The starting design is a nanobody aimed at an archaeal AraC effector-binding domain-containing protein. Every structure and effect on binding described here is computed, not measured.

Target sequence: MKRGTSMNSHDIQIVKLEPMRAASVYAFGRSPEGEAWKKLVAWAKPKGLLDSINEHPIFGFNNPNPISDNSKYGYELWIKVSSEIEPYREVRIIEFRGGPYAVTRCEALGQPYMNIPATWQHLVDWCQINNHKIGYHQSMEKFITAGDNPDNLVLDLYCPIQM

Starting nanobody: QVQLVESGGGLVQPGRSLRLSCAASGYSISNYAVAWYRQAPGKQRELVASINSYGDTNYADSVKGRFTISRDNGKNTVYLQMNSLKPEDTAVYYCNVGSLFYWGQGTQVTVSS

Co-folded model of the target and the binder:
């Protein structure tokens, strides 16, 4: 067992996400996360939406998922918004219906390429061992810290389940 | 009840066409990206085509110009039109919405002379 990793099999919780209105941005490429964040920040920062991550939570997910280390893939970011926020250029408004999830905390600890995939695998394994069928709805990572420094990244990983 | 159903595969001769469908029921996929992947025997699963909620599409180099991904949000369905099929396209084709962790049975496409 490696000491100092943030893997914690005891901190998995079942939650049900409520419906939410979100603004969505998207990028595709070899490193789409940075591009997606640039789009989100450019649009959201002037509106004050990045002032409180608790009031405007941010979720990210691959779309499509990478197959290998060097593949092109997509990355999409959602930020929760109020009803008066309207679509603008590449920023689309979506209505997320919510649903049940198994959730665990992931601390990247300067090694996001190792710790995030390992935590996802642990979460999925936990679901299978505990007889929670994987759901069809969107898997997501919720940003607990601001997402522009990957070395200090803290996420909650949301694995969709069927209830 | 929530379902995602792949269909449209079959056995065809080289040069022929097939249209695959990925249909959802019980929830709307209009706000999600959908991707087609394929896996041939003894090979790794690979991305074939994707379409995001904005309508942007991406294709593997091996299928560009021959395959077209499209979505019909009114029917809650994503299609893969596969033209000029080659033996190298033989694989099980899977659609995926939102997660690499759910893989259904897929639909078999076999191209042989």

Numbering runs sequentially along each chain, with no antibody scheme. The nanobody's CDR1 and CDR2 lie across the target's strands, meeting Y26, F28, N63, P64, W78, R92 and I94. Its CDR3 reaches the target's helical V124 and the loop carrying Y136, and framework residues add further contacts. Each round mutates the template, meaning the best design so far.

## Round 1: Y32N and Y54W

Q: Should I worry about what Y32N and Y54W do to binding?

A: No, they are predicted to enhance it. In CDR1, Y32 rests against target W78 and Q138, whereas N32 hydrogen-bonds to the backbone of target Y136. In CDR2, W54 gives up the tyrosine's hydrogen bonds to target S24 and E90 but lays its broader ring over S24, E76, R92 and I94. Either change could be responsible, and both enter the template.

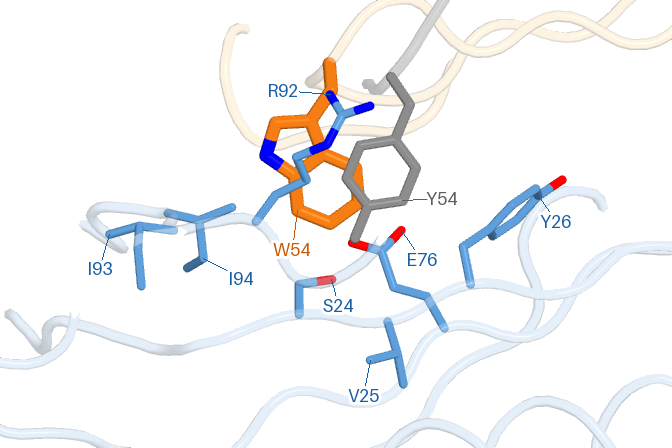
Y54W near target S24, E76, R92 and I94, with the old side chain gray, the new one orange and target residues blue. In every panel, a dashed line is a polar contact in that particular model; the text goes by what most predictions agree on, which may be fewer bonds.

## Round 2: A33V and F101Y

Q: Do A33V and F101Y make a gain-of-binding variant?

A: No, the pair is predicted to lose binding. A33 in CDR1 sits against target N63, and F101 in CDR3 against the nonpolar V124 and I134. Valine may crowd the first site, or a hydroxyl may suit the second poorly, but the variant has no reliable pose to check.

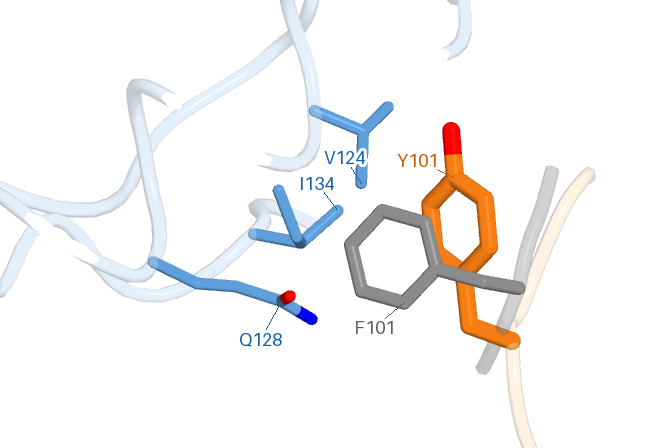
F101Y near target V124, Q128 and I134.

## Round 3: S50Y and Y102M

Q: How do S50Y and Y102M affect affinity for the target?

A: Predicted affinity falls sharply. The small S50 in CDR2 lies against target P64, while Y102 in CDR3 leans on target Y136. The mutations add bulk at one contact and remove a ring from the other. With no trustworthy pose, the cause stays open.

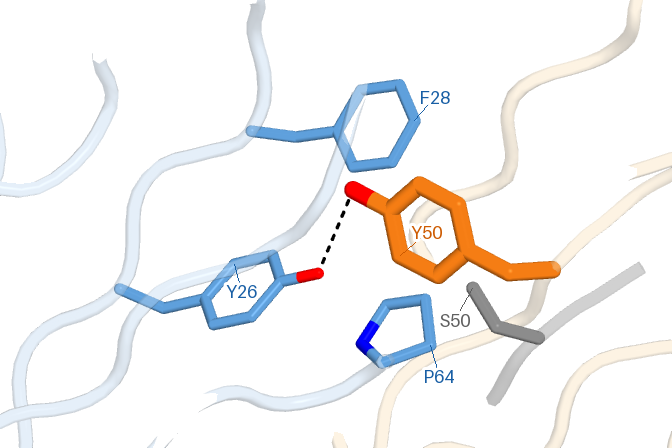
S50Y near target Y26, F28 and P64.

## Round 4: W54Y and F101P

Q: Do W54Y and F101P strengthen or weaken the complex?

A: They weaken it in the model. Y54 keeps the tryptophan's partners and adds a hydrogen bond to target E76. P101 loses the hold on target V124 and I134, and binder V2 and Y102 leave target Y136, although binder S99 gains a backbone bond to target N65. Proline is the likelier culprit, though it is not tested alone.

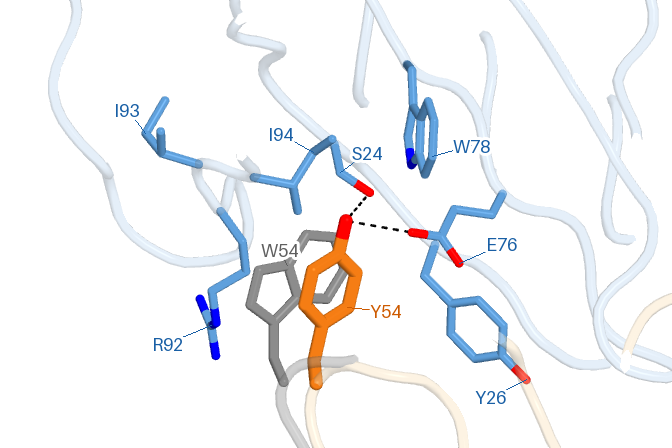
W54Y near target S24, E76, R92 and I94.

## Round 5: Y27H

Q: Does the Y27H variant retain less affinity than the template?

A: No, it is expected to retain about the same. Y27 in CDR1 lies against target Y136 and hydrogen-bonds to its backbone. Histidine keeps only the ring contact, suggesting that the bond matters little. The template keeps Y27.

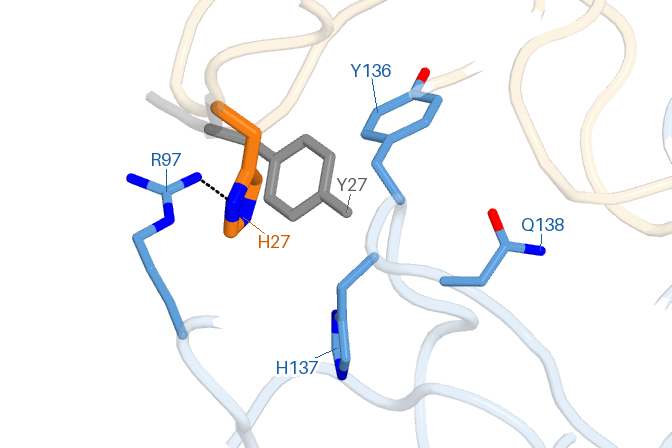
Y27H near target Y136, H137 and Q138.

## Round 6: Y27H and S28D

Q: Is there cause for concern about binding with Y27H and S28D?

A: No, predicted binding barely moves. H27 again rests on target Y136. Aspartate at CDR1 position 28 could in principle pair with the positive target R97, but it only grazes it, as serine does. Neither mutation is kept.

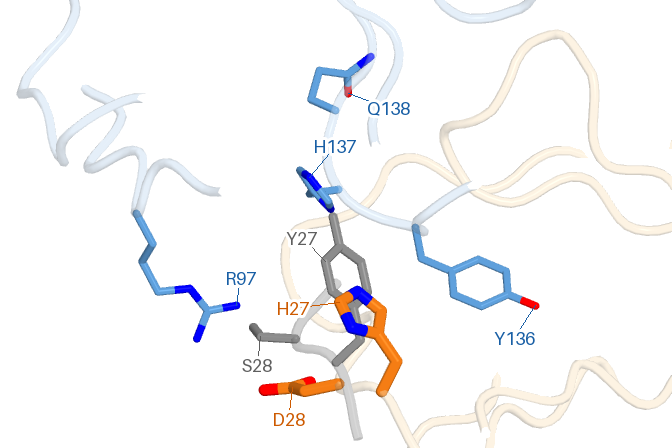
Y27H and S28D near target R97 and Y136.

## Round 7: Y27W

Q: Should Y27W be considered a gain-of-binding variant?

A: Yes, it gains binding in the prediction. Like histidine, tryptophan drops the backbone hydrogen bond and stays against target Y136. Its larger ring system probably covers that tyrosine better than either smaller ring. W27 joins the template.

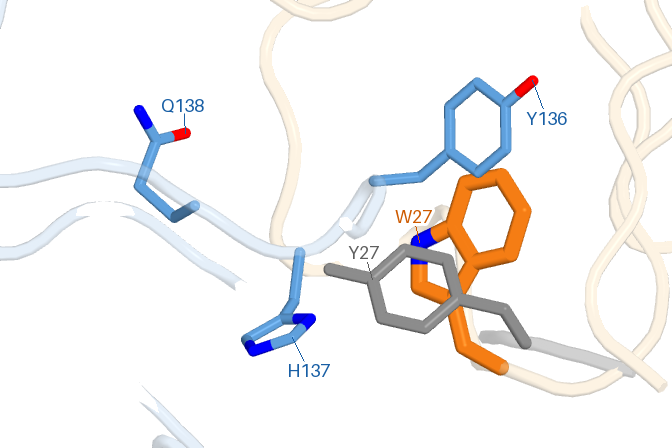
Y27W near target Y136, H137 and Q138.

## Round 8: S28A and A35V

Q: What is the effect of S28A and A35V on affinity?

A: Computed affinity drops steeply, and no dependable pose emerges. These CDR1 residues only brush the target, S28 at R97 and A35 at P64, so their contacts do not explain the loss. Crowding by valine is one untested possibility.

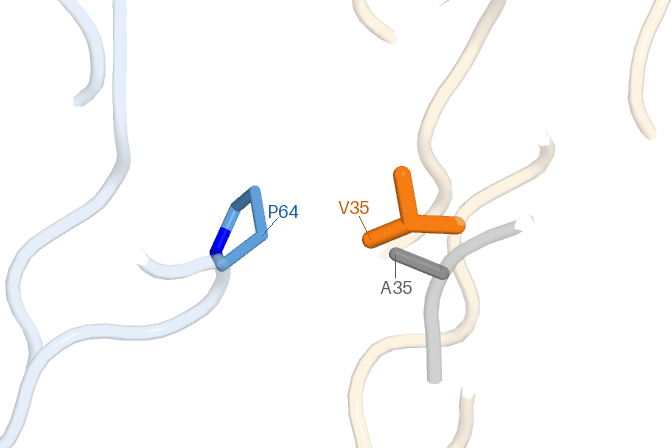
A35V near target P64.

## Round 9: S50E

Q: Does S50E strengthen or weaken the complex?

A: It is predicted to weaken it greatly, and the model cannot place the variant with confidence. Serine fits against target P64, near the rings of Y26 and F28. Glutamate is probably too long for this spot, and burying its charge there would be costly.

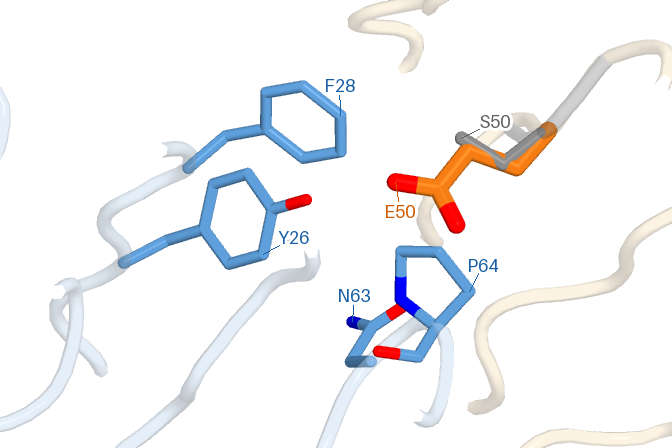
S50E, laid onto the earlier design's pose, near target Y26, F28, N63 and P64.

## Round 10: A33G and N52T

Q: Does the variant with A33G and N52T hold less affinity than the template?

A: No, it is predicted to hold far more. G33 only skims target N63, where alanine presses against it. In CDR2, T52 settles onto target Y26, which asparagine merely brushes, and binder S30 gains a hydrogen bond to target R97. Removing a methyl at 33 may let the loops seat better, while threonine's methyl suits an aromatic neighbor. The credit cannot be divided, and both mutations are carried forward.

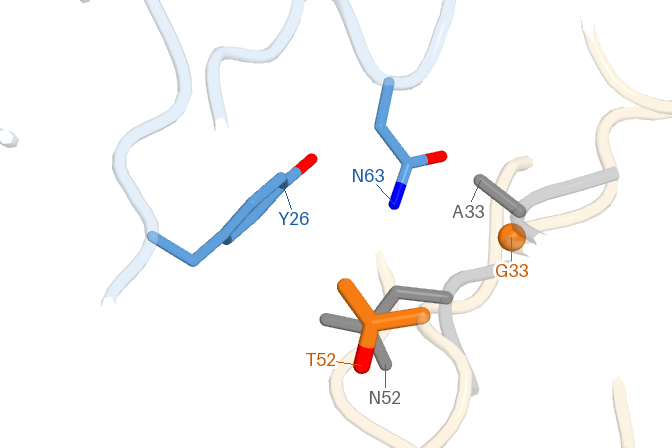
N52T and A33G near target Y26 and N63.

## Round 11: S50T

Q: Should I be uneasy about binding with S50T?

A: No, the model suggests it leaves binding about as it is. Threonine keeps target P64 and reaches F28, and binder W27 picks up target H137, but binder N58 loses a hydrogen bond to target Y26. These changes may cancel. The template keeps S50.

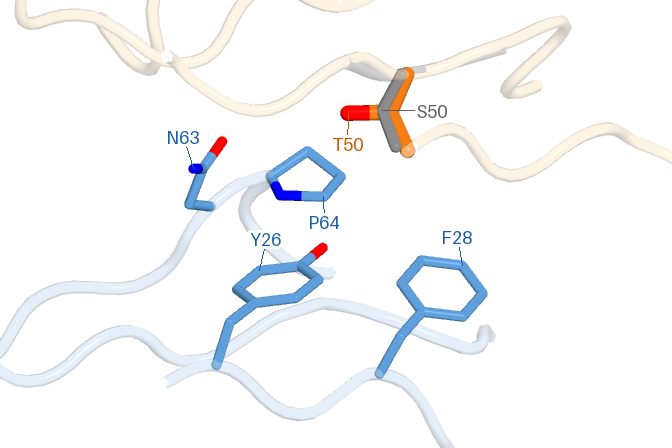
S50T near target Y26, F28, N63 and P64.

## Round 12: L100K and Y102F

Q: Do L100K and Y102F count as a gain of binding?

A: No, the predicted effect is neutral. In CDR3, L100 hardly reaches target N65, whereas lysine hydrogen-bonds to it and lies along target W120. Meanwhile F102 loses the tyrosine's contact with target Y136, and binder S30 releases target R97. Gains and losses seem to balance, and the template stands.

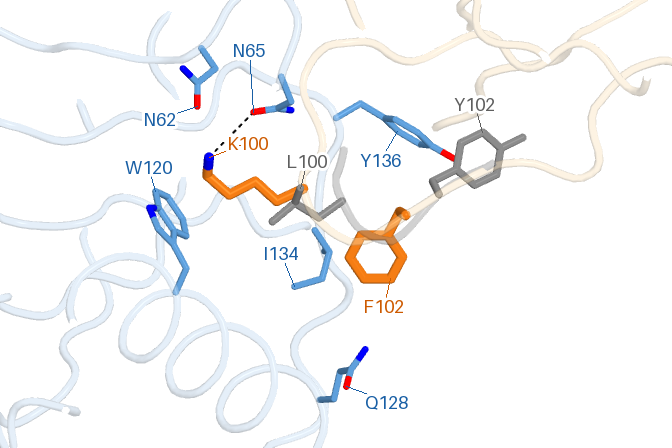
L100K and Y102F near target N65, W120 and Y136.

## Round 13: I51L and S53G

Q: How does affinity respond to I51L and S53G?

A: It decreases greatly in the model. Both CDR2 residues lose faint contacts, I51 with target N63 and S53 with target E76 and I94. Binder W54 gains target I94, but binder V2, L4 and S28 part from target Q162, Y136 and R97, respectively. Such distant losses suggest that a reshaped or looser CDR2 shifts the whole nanobody.

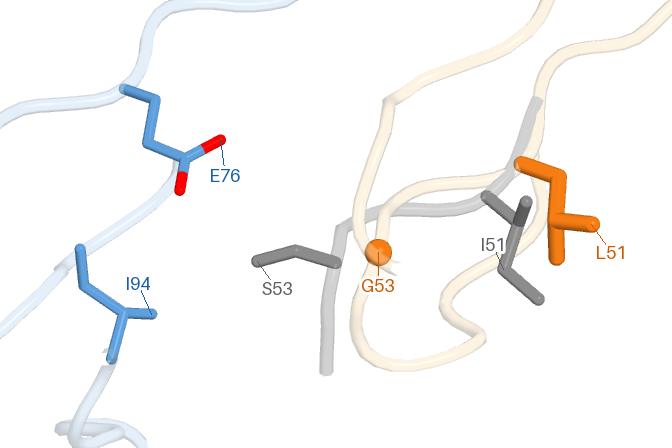
S53G and I51L near target E76 and I94.

## Round 14: G33T

Q: Does G33T leave the complex stronger or weaker?

A: Much weaker, by prediction. Threonine presses on target N63 and hydrogen-bonds to it, a closer contact than glycine makes. Yet binder S28 and S30 both lose target R97, and binder V2 loses target Q162. A branched side chain here probably props the surfaces apart, which also fits the valine result in round 2.

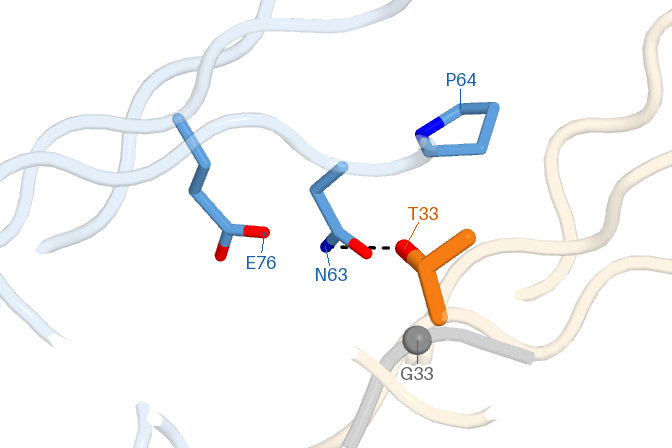
G33T near target N63, P64 and E76.

## Round 15: S30N and N58T

Q: Does the variant with S30N and N58T keep less affinity than the template?

A: Yes, it is expected to keep far less. N30 in CDR1 misses serine's hydrogen bond to target R97. T58 in CDR2 still touches target F28 but lacks asparagine's bond to target Y26. Binder N31 and N32 also lose their bonds to the target backbone, and binder V97 leaves target Y136. This wider unravelling may explain the size of the loss.

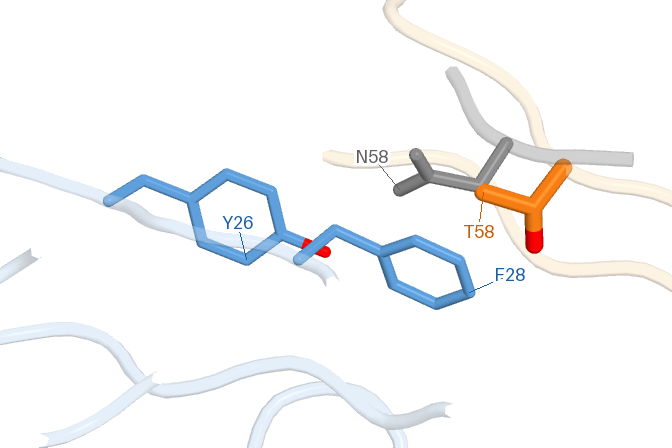
N58T near target Y26 and F28.

## Round 16: V34S and N58W

Q: Need I worry about binding with V34S and N58W?

A: Yes, it is predicted to worsen severely, with no credible pose. V34 in CDR1 scarcely meets target N63, but this position usually supports the nanobody's core, which serine would fill poorly. Tryptophan at 58 may be too large to reproduce asparagine's fit against target Y26 and F28. Either could be responsible.

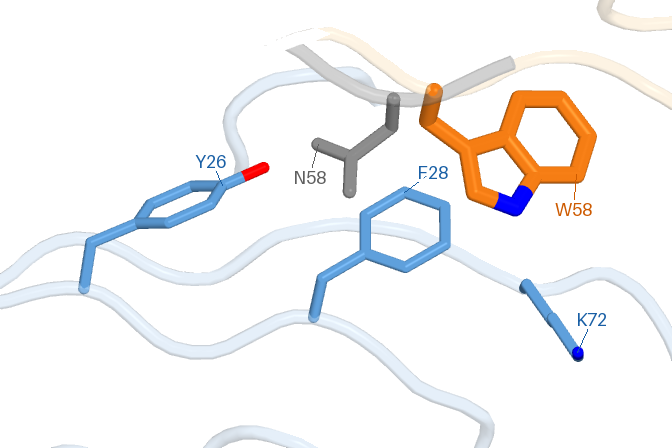
N58W near target Y26, F28 and K72.

## Round 17: W27Y and S50L

Q: Should W27Y with S50L be considered a gain-of-binding variant?

A: No, it loses a great deal of predicted binding. Y27 touches target Y136 and H137, but undoes the mutation favored in round 7. L50 extends serine's contact with target P64 to Y26, F28 and N63, while the binder's V2 loses target Q162 and its S28 and S30 lose target R97. Leucine may act as a wedge, consistent with the other large residues tried here.

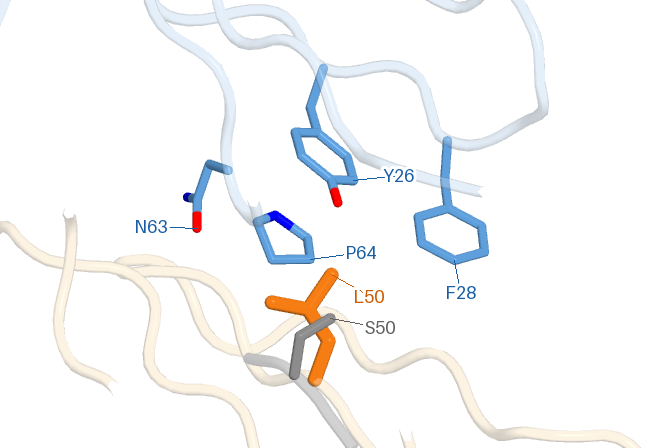
W27Y and S50L are the mutations, with S50L shown near target Y26, F28, N63 and P64.

## What the target wants

The best design comes from round 10. It carries Y27W, Y32N, A33G, N52T and Y54W, has a confidently modelled interface, and is predicted to bind far better than the start.

Final nanobody: QVQLVESGGGLVQPGRSLRLSCAASGWSISNNGVAWYRQAPGKQRELVASITSWGDTNYADSVKGRFTISRDNGKNTVYLQMNSLKPEDTAVYYCNVGSLFYWGQGTQVTVSS

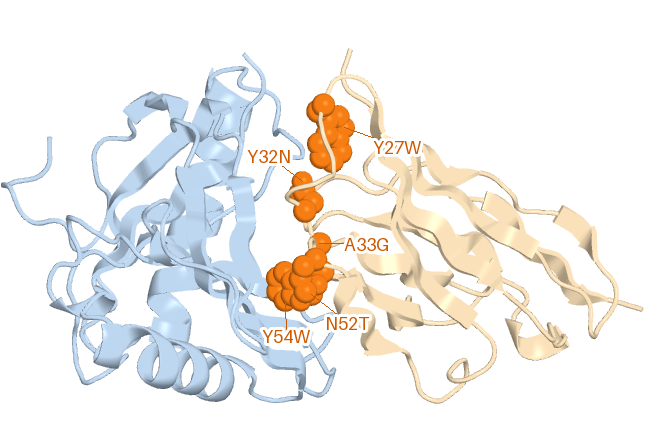
The final complex, with the target pale blue, the binder pale orange and side chains that differ from the start as orange spheres.

The predictions favor a large aromatic at binder position 27, against target Y136, which is also flanked by binder V2, L4, V97 and Y102. Around it they favor compact polar residues in CDR1: S28 and S30 hydrogen-bond to target R97, N31 to the backbone of target E95 and R97, and N32 to the backbone of target Y136.

On the target's strands, the favored design places binder T52 on Y26, W54 across Y26, E76 and R92, and N58 on Y26 and F28. Binder F101 gives the helical target V124 a nonpolar partner. Support for these choices comes from paired mutations, so their individual worth is less certain.

Near target N63 and P64, the predictions favor small residues: glycine at binder position 33, and serine or threonine at 50. They argue against branching at 33, bulk or negative charge at 50, and disturbing I51 and S53 together. An added contact is worth little in these models if it pulls CDR1 away from target R97.